Client: What is the target?

Consultant: It is a CID domain-containing protein from flowering plants (Mesangiospermae), possibly just one domain of it. The site is a largely helical surface with an adjoining loop.

Client: The target sequence is: MSNEVFDGPALAEKLSKLNNSQQSIESLSRWCISCRKKAKPIVETWDKFFNSSQREQRISFLYLANDILQNSRRKGSEFVNEFWKVLPGALKLVYENGDEHGKKVATRLVGSLLFCQLPSPSSCLYTSD

The starting binder, a 63-residue minibinder, is: PSEEEIERAMEEILEEAKRKEEAGMSPEAIREALQEGLERFIEKYGADAIEELLHEIWFYLNQ

Predicted starting complex, target first:
Amino acid sequence: MSNEVFDGPALAEKLSKLNNSQQSIESLSRWCISCRKKAKPIVETWDKFFNSSQREQRISFLYLANDILQNSRRKGSEFVNEFWKVLPGALKLVYENGDEHGKKVATRLVGSLLFCQLPSPSSCLYTSD
Amino acid sequence: PSEEEIERAMEEILEEAKRKEEAGMSPEAIREALQEGLERFIEKYGADAIEELLHEIWFYLNQ
């Protein structure tokens, strides 16, 4: 586990191989969360690769961001503070450029972020299936 | 859409989800209701509504 040193090239390689499988998303999410003190460069790299990715890859990036946010929330706000700068625009972009599937995914993730980020006993109703 | 319209729509969506939760509905049913509410909201106000809604929520939560 790389606890104090951000390995940008390692992240870049992992992002290039990211896919929609639950294992792929969860594995990279755990890696990012283990490095949460480096949330800023992690999210900046995510944003750079998201914006250069094709439509299907962007969906995987959104799932990753959501998983990171849901699973890092109890450990600190580092990822929330960085993702809020980029994720609203990313979701809008996927919605605008998506087919029916992309629009449904974007809308679902908006709901997940909205409901799971609010202070409430029910705020985590959006658990990953 | 004005900030007031977005706030009102958000409150309505969350209130409906909360009512279903209080009625003991399954997480899946609550998620479906949220999905439907958000779909209607975004269709009415366009994709800009996504960004505006999330910016407002993020600002409020500040976590």

How do we compare designs?

Consultant: All structures and effects here come from computation, not experiment. Each step mutates the baseline, the best design so far, and is compared with it. Residues numbered up to 63 are the binder's; the higher numbers discussed are the target's.

Client: What does Glu51Arg do, in helix 3?

Consultant: By the model, it makes the binder much less likely to bind. Glu51 lies against target Pro88 and forms a salt bridge with Lys92. Arginine yields no reliable pose, probably because attraction to that lysine becomes repulsion.

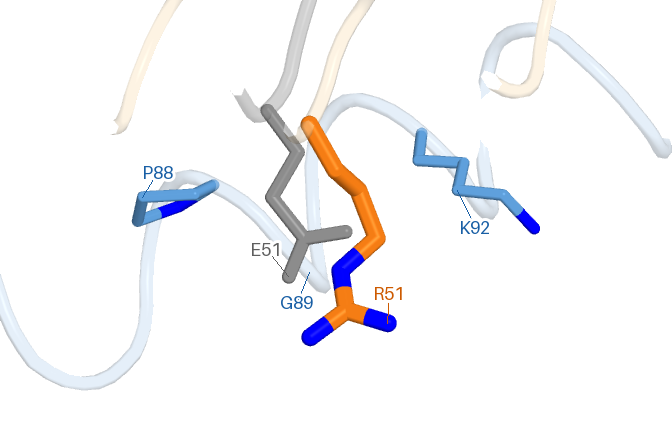
Glu51Arg near Pro88 and Lys92, with the old side chain gray, the new one orange and target residues blue. These views use one predicted model apiece and draw its polar contacts as dashes; the discussion ignores those that don't recur across predictions.

Client: And Ile42Gln, in helix 2?

Consultant: Predicted binding becomes far less likely. Both side chains touch target Tyr95, but a polar amide presumably suits that ring less well. Binder Ile50 also loses Leu91.

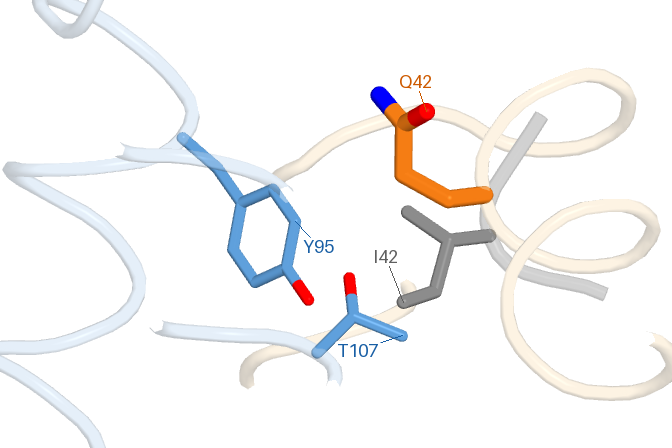
Ile42Gln near Tyr95 and Thr107.

Client: What about Leu38Gln, a turn earlier?

Consultant: The model finds it much less likely to bind. Leucine rests on target Val110, whereas glutamine meets Gly111 and Leu114 as the binder shifts. This nonpolar patch seems to offer an amide little.

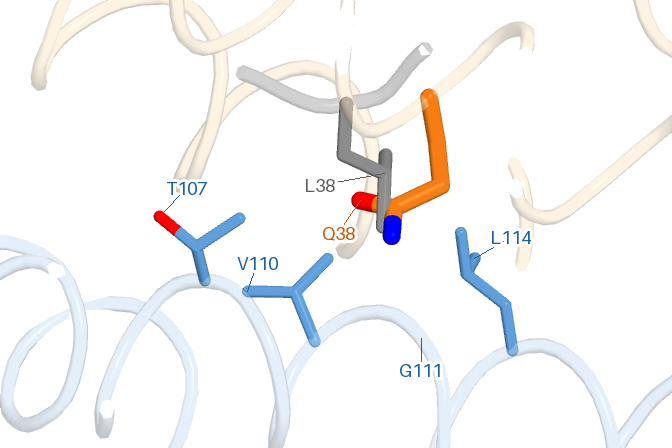
Leu38Gln near Val110, Gly111 and Leu114.

Client: Leu38Asn together with Trp58Ile?

Consultant: This pair is far less likely to bind, by the model. Asn38 trades Val110 for a hydrogen bond to the target backbone at Thr107. In helix 3, Ile58 keeps Trp84 but loses tryptophan's contacts with Leu69 and Leu113. Either loss could be responsible.

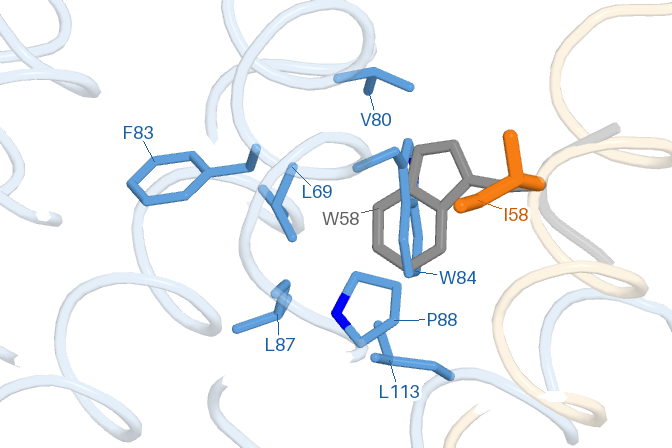
Trp58Ile near Leu69, Trp84 and Leu113.

Client: How does Ile42Trp fare?

Consultant: It lowers the modelled likelihood of binding. Tryptophan keeps target Tyr95 and adds Thr107 and Val110, yet binder Ile50 loses Leu91 and Gln35 loses its hydrogen bond to Arg108. The bulky ring may disturb its neighbours.

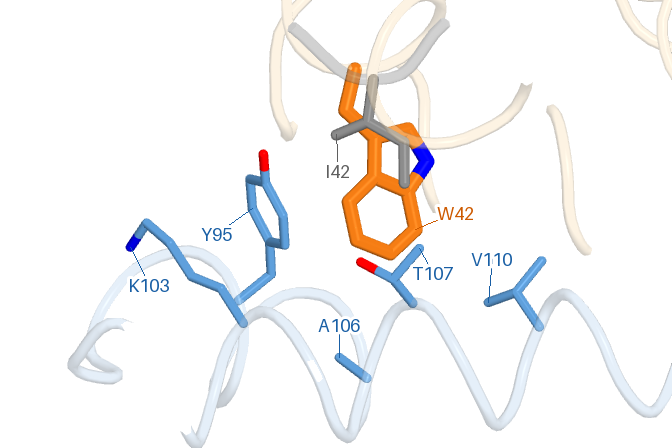
Ile42Trp near Tyr95, Thr107 and Val110.

Client: Glu21Lys with Trp58Met?

Consultant: Binding is about as likely as before in the model, so the baseline stands. In helix 1, Lys21 gives up the hydrogen bond to target Ser122. Met58 keeps Leu69 and Trp84 and exchanges Leu113 for Phe83 and Leu87 as the pose moves. The effects could be small or could cancel.

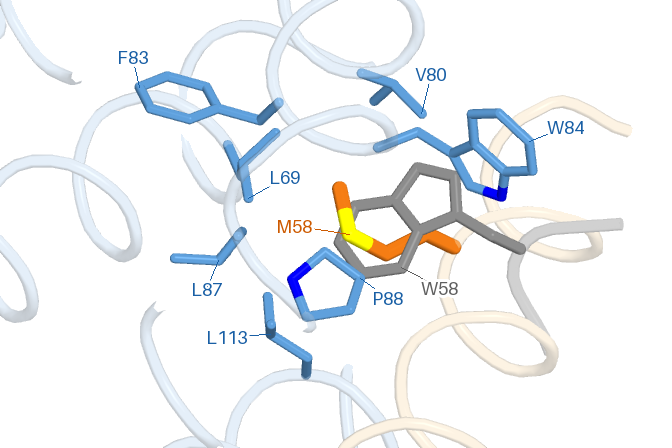
Trp58Met near Leu69, Phe83, Trp84 and Leu87.

Client: What happens with Ile50Lys?

Consultant: The predicted chance of binding falls sharply. Ile50, in helix 3, nestles against target Leu91, Lys92 and Tyr95. With lysine, the model cannot settle on a placement, plausibly because a positive charge would be buried beside Lys92.

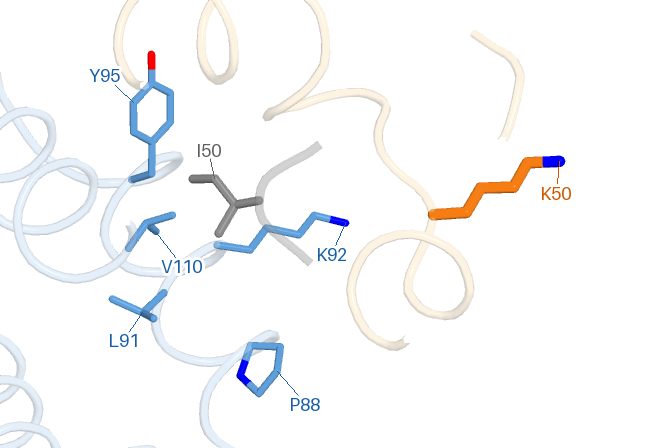
Ile50Lys, laid onto the earlier design's pose, near Leu91, Lys92 and Tyr95.

Client: And Leu14Asp, in helix 1?

Consultant: By the model, it is more likely to bind, and it becomes the baseline. Leucine touches target Leu114, Phe115 and Leu118, while aspartate only grazes Ser120. Those losses do not explain the gain, though binder Ile13 and Arg31 now reach Phe115, which may compensate.

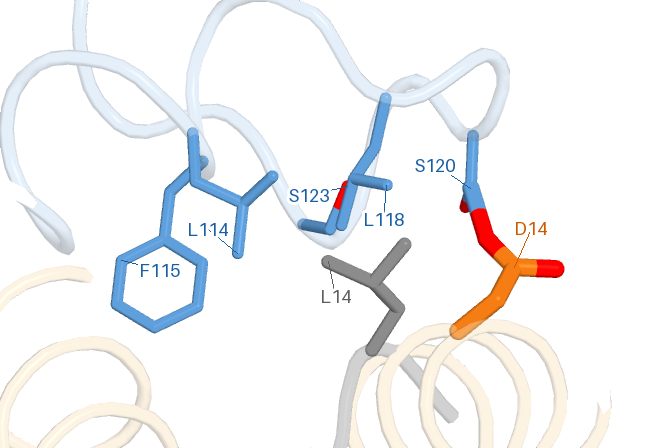
Leu14Asp near Leu114, Phe115, Leu118 and Ser120.

Client: Ile42Ser plus Leu53Tyr?

Consultant: Together they leave binding much less likely in the model. Ile42 sits on target Tyr95 and Thr107, and Leu53, in helix 3, brushes Leu114. The variant has no dependable pose. Serine may be too small and polar, or tyrosine too large.

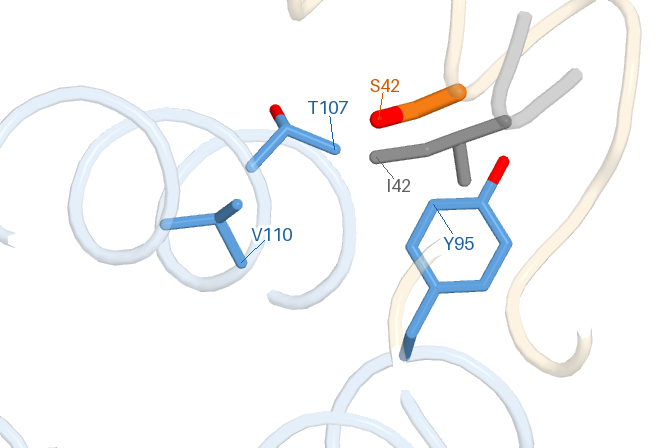
Ile42Ser near Tyr95, Thr107 and Val110.

Client: What about Ile50Met?

Consultant: It is predicted to be less likely to bind. Methionine touches the same target residues as isoleucine, Leu91, Lys92, Tyr95 and Val110, so its contacts give no clear reason. A branched, less flexible side chain may fit better.

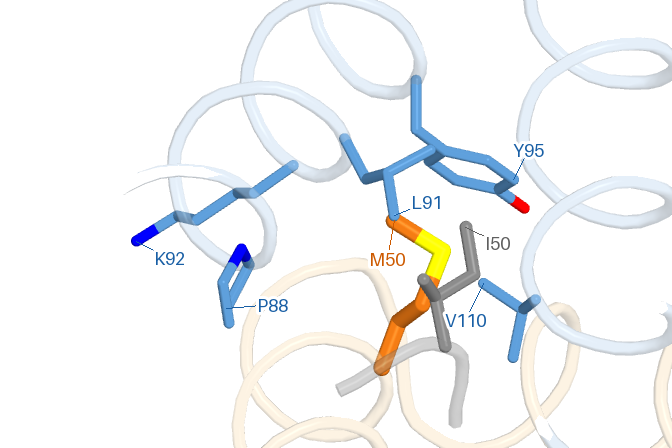
Ile50Met near Leu91, Lys92, Tyr95 and Val110.

Client: Glu21Asp with Glu39Leu?

Consultant: The model makes binding less likely. Asp21 still meets target Ser122, while Leu39, in helix 2, replaces a salt bridge to Lys104 with a contact on Thr107. The lost bridge is a plausible cause, but neither mutation is tested alone.

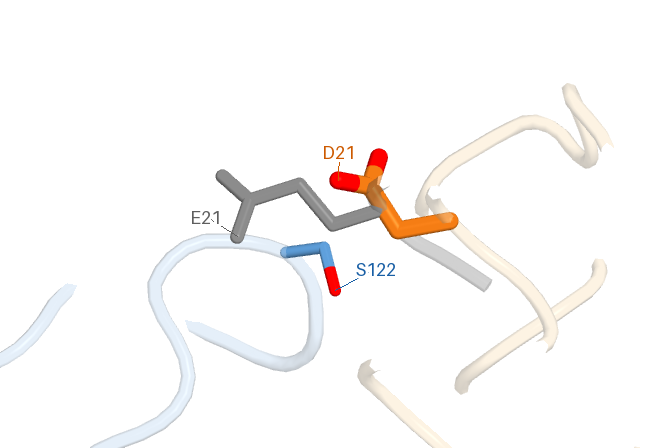
Glu21Asp near Ser122.

Client: How about Leu34Ala, in helix 2?

Consultant: The predicted likelihood of binding hardly moves, and the baseline keeps leucine. Alanine holds on to target Phe115 but not Ser123. The binder shifts and Leu38 picks up Leu114, perhaps offsetting the smaller side chain.

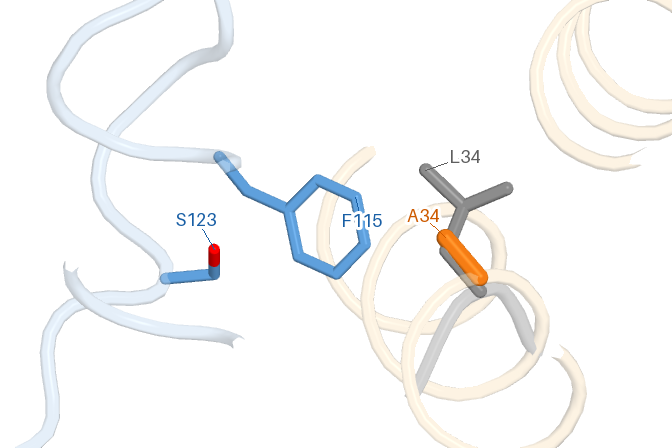
Leu34Ala near Phe115 and Ser123.

Client: And Glu43Asp?

Consultant: Binding is no more or less likely, by the model, so the baseline is unchanged. Both acids only skim target Tyr95 from helix 2, suggesting that their length matters little.

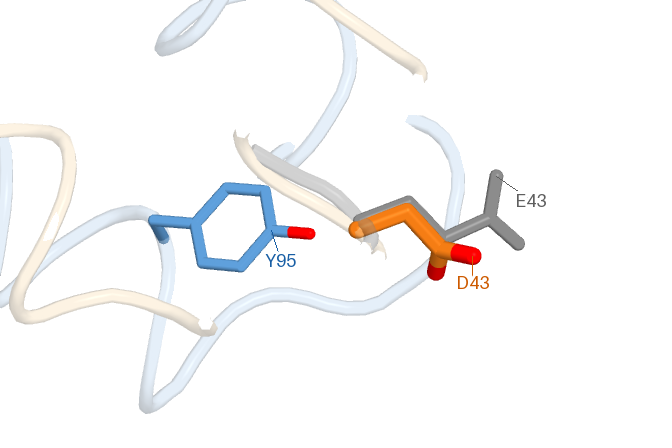
Glu43Asp near Tyr95.

Client: Ile57Met with Asn62Arg, both in helix 3?

Consultant: The model rates this design more likely to bind, and both mutations join the baseline. Met57 keeps target Leu114 and Gln117 and swaps Trp84 for Leu113, which may suit its longer nonpolar chain. Neither residue at 62 makes a lasting target contact here, but the credit cannot be divided.

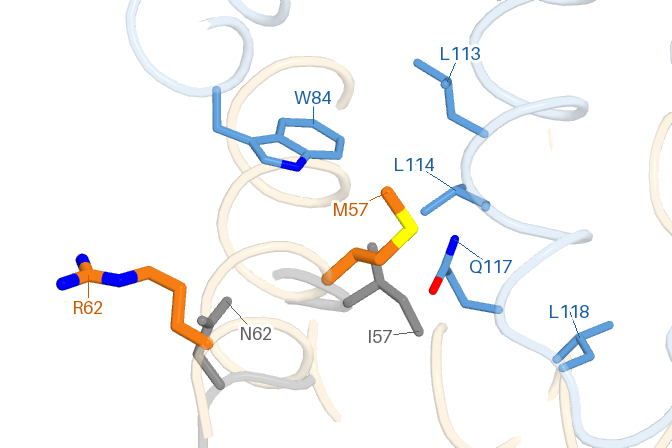
Ile57Met and Asn62Arg, with target Trp84, Leu113, Leu114 and Gln117.

Client: Lys18Gly and Leu34Tyr?

Consultant: Binding becomes far less likely in the prediction. Position 18 stays clear of the target, and Tyr34 meets Phe115 as leucine does. However, binder Met10 loses Leu114, and Ile13 loses Phe115 and Leu118. Glycine might loosen helix 1, or tyrosine might crowd it.

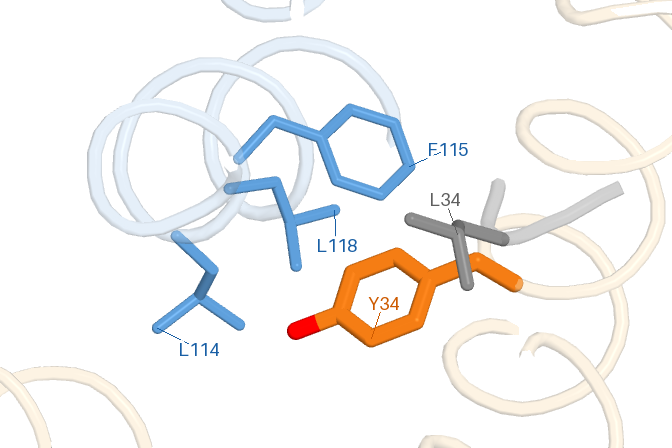
Leu34Tyr near Leu114, Phe115 and Leu118.

Client: What does Leu53Tyr do alone?

Consultant: It is much less likely to bind, by the model. Tyrosine retains leucine's contact with target Leu114, but binder Met10 loses that residue and Ile13 loses Leu118. The larger ring probably displaces helix 1, and could have contributed to the earlier result with Ile42Ser.

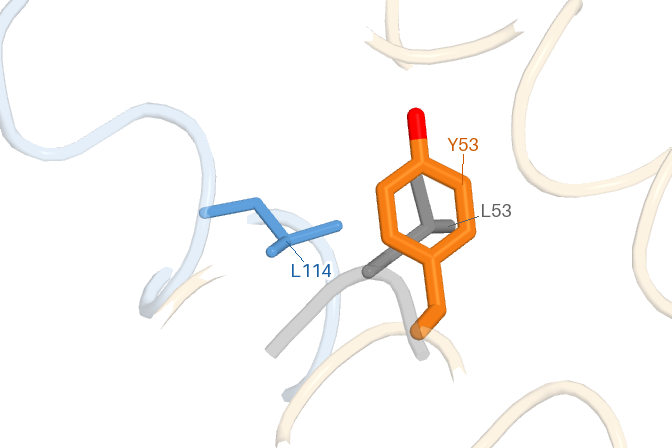
Leu53Tyr near Leu114.

Client: Gln35Glu together with Trp58Phe?

Consultant: The combination reduces the modelled chance of binding. Glu35, in helix 2, gains a salt bridge with target Arg108 but loses glutamine's hydrogen bond to the Thr107 backbone. Phe58 reaches Leu69, Val80, Phe83, Trp84, Leu87 and Pro88, where the baseline's tryptophan touches only Trp84. The pose also moves, and this step cannot separate the mutations.

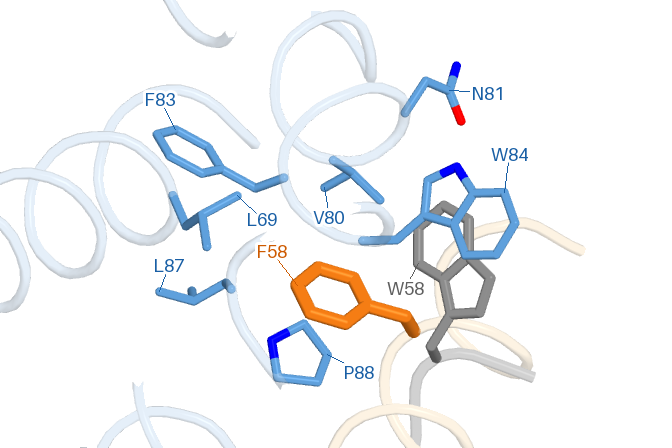
Trp58Phe near Leu69, Val80, Phe83, Trp84 and Leu87.

Client: And Arg31Glu, in helix 2?

Consultant: By the model, binding is less likely. Arg31 lies near the like charge of target Arg108, but it also hydrogen-bonds to that residue's backbone and rests on Gly111 and Phe115. Glutamate touches Phe115 and Leu125 and cannot donate that bond, which may outweigh relieving the repulsion.

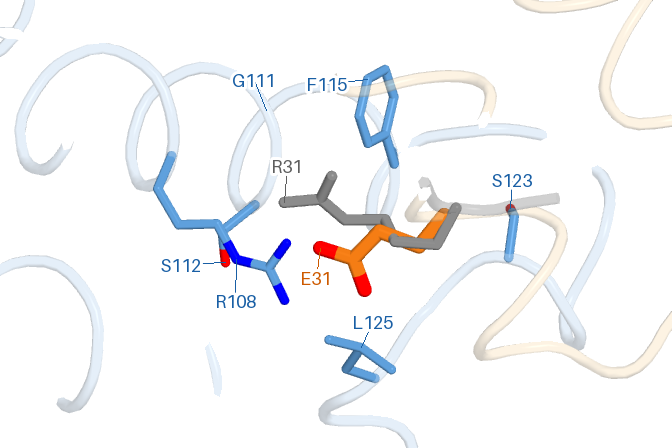
Arg31Glu near Arg108, Gly111, Phe115 and Leu125.

Client: What about Trp58Phe by itself?

Consultant: It is more likely to bind in the model and becomes the baseline. Phenylalanine again reaches beyond target Trp84 to Leu69, Val80, Phe83, Leu87 and Pro88, apparently fitting this hydrophobic pocket better than tryptophan. Binder Leu61 and Arg62 also gain Val80. That points to Gln35Glu as the earlier pair's liability, perhaps because glutamate cannot donate a hydrogen bond to the backbone.

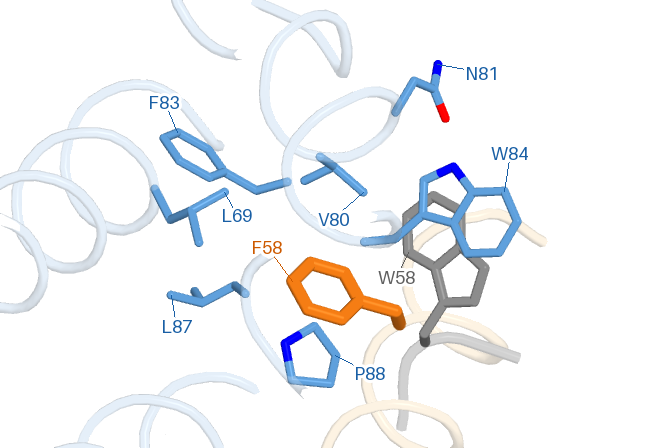
Trp58Phe near Leu69, Val80, Phe83, Trp84 and Leu87.

Client: Which design is best overall?

Consultant: The one carrying Leu14Asp, Ile57Met, Trp58Phe and Asn62Arg. By the model, it is far more likely to bind than the starting design, and its interface is confidently predicted. Its sequence is: PSEEEIERAMEEIDEEAKRKEEAGMSPEAIREALQEGLERFIEKYGADAIEELLHEMFFYLRQ

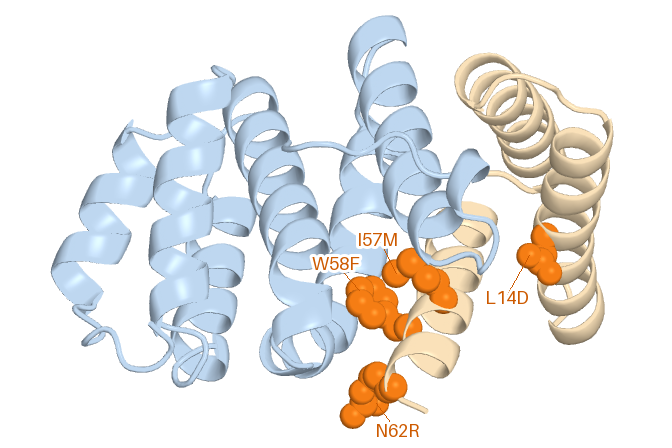
The final complex, with the target pale blue, the binder pale orange and side chains that differ from the start as orange spheres.

Client: So what does this target want from a binder?

Consultant: The predictions favor a closely fitted hydrophobic face on helices 2 and 3. That means phenylalanine at 58 in the pocket around target Trp84, isoleucines at 42 and 50 against Tyr95, and leucines at 38 and 53 against Val110 and Leu114, respectively. Met57 beside Leu113 is favored in combination with Arg62.

Around that face, they favor acids at 51 and probably 39, opposite target Lys92 and Lys104, and hydrogen-bond donors, Arg31 and Gln35, facing the backbone at Arg108 and Thr107. Position 14 does better with aspartate than leucine, while 34 tolerates alanine and 43 takes either acid.

They argue against polar side chains at 38, 42 and 50, positive charge facing Lys92, and bulky rings at 42 or 53. An extra contact or salt bridge is no guarantee of better predicted binding when it costs the packing or backbone hydrogen bonds nearby.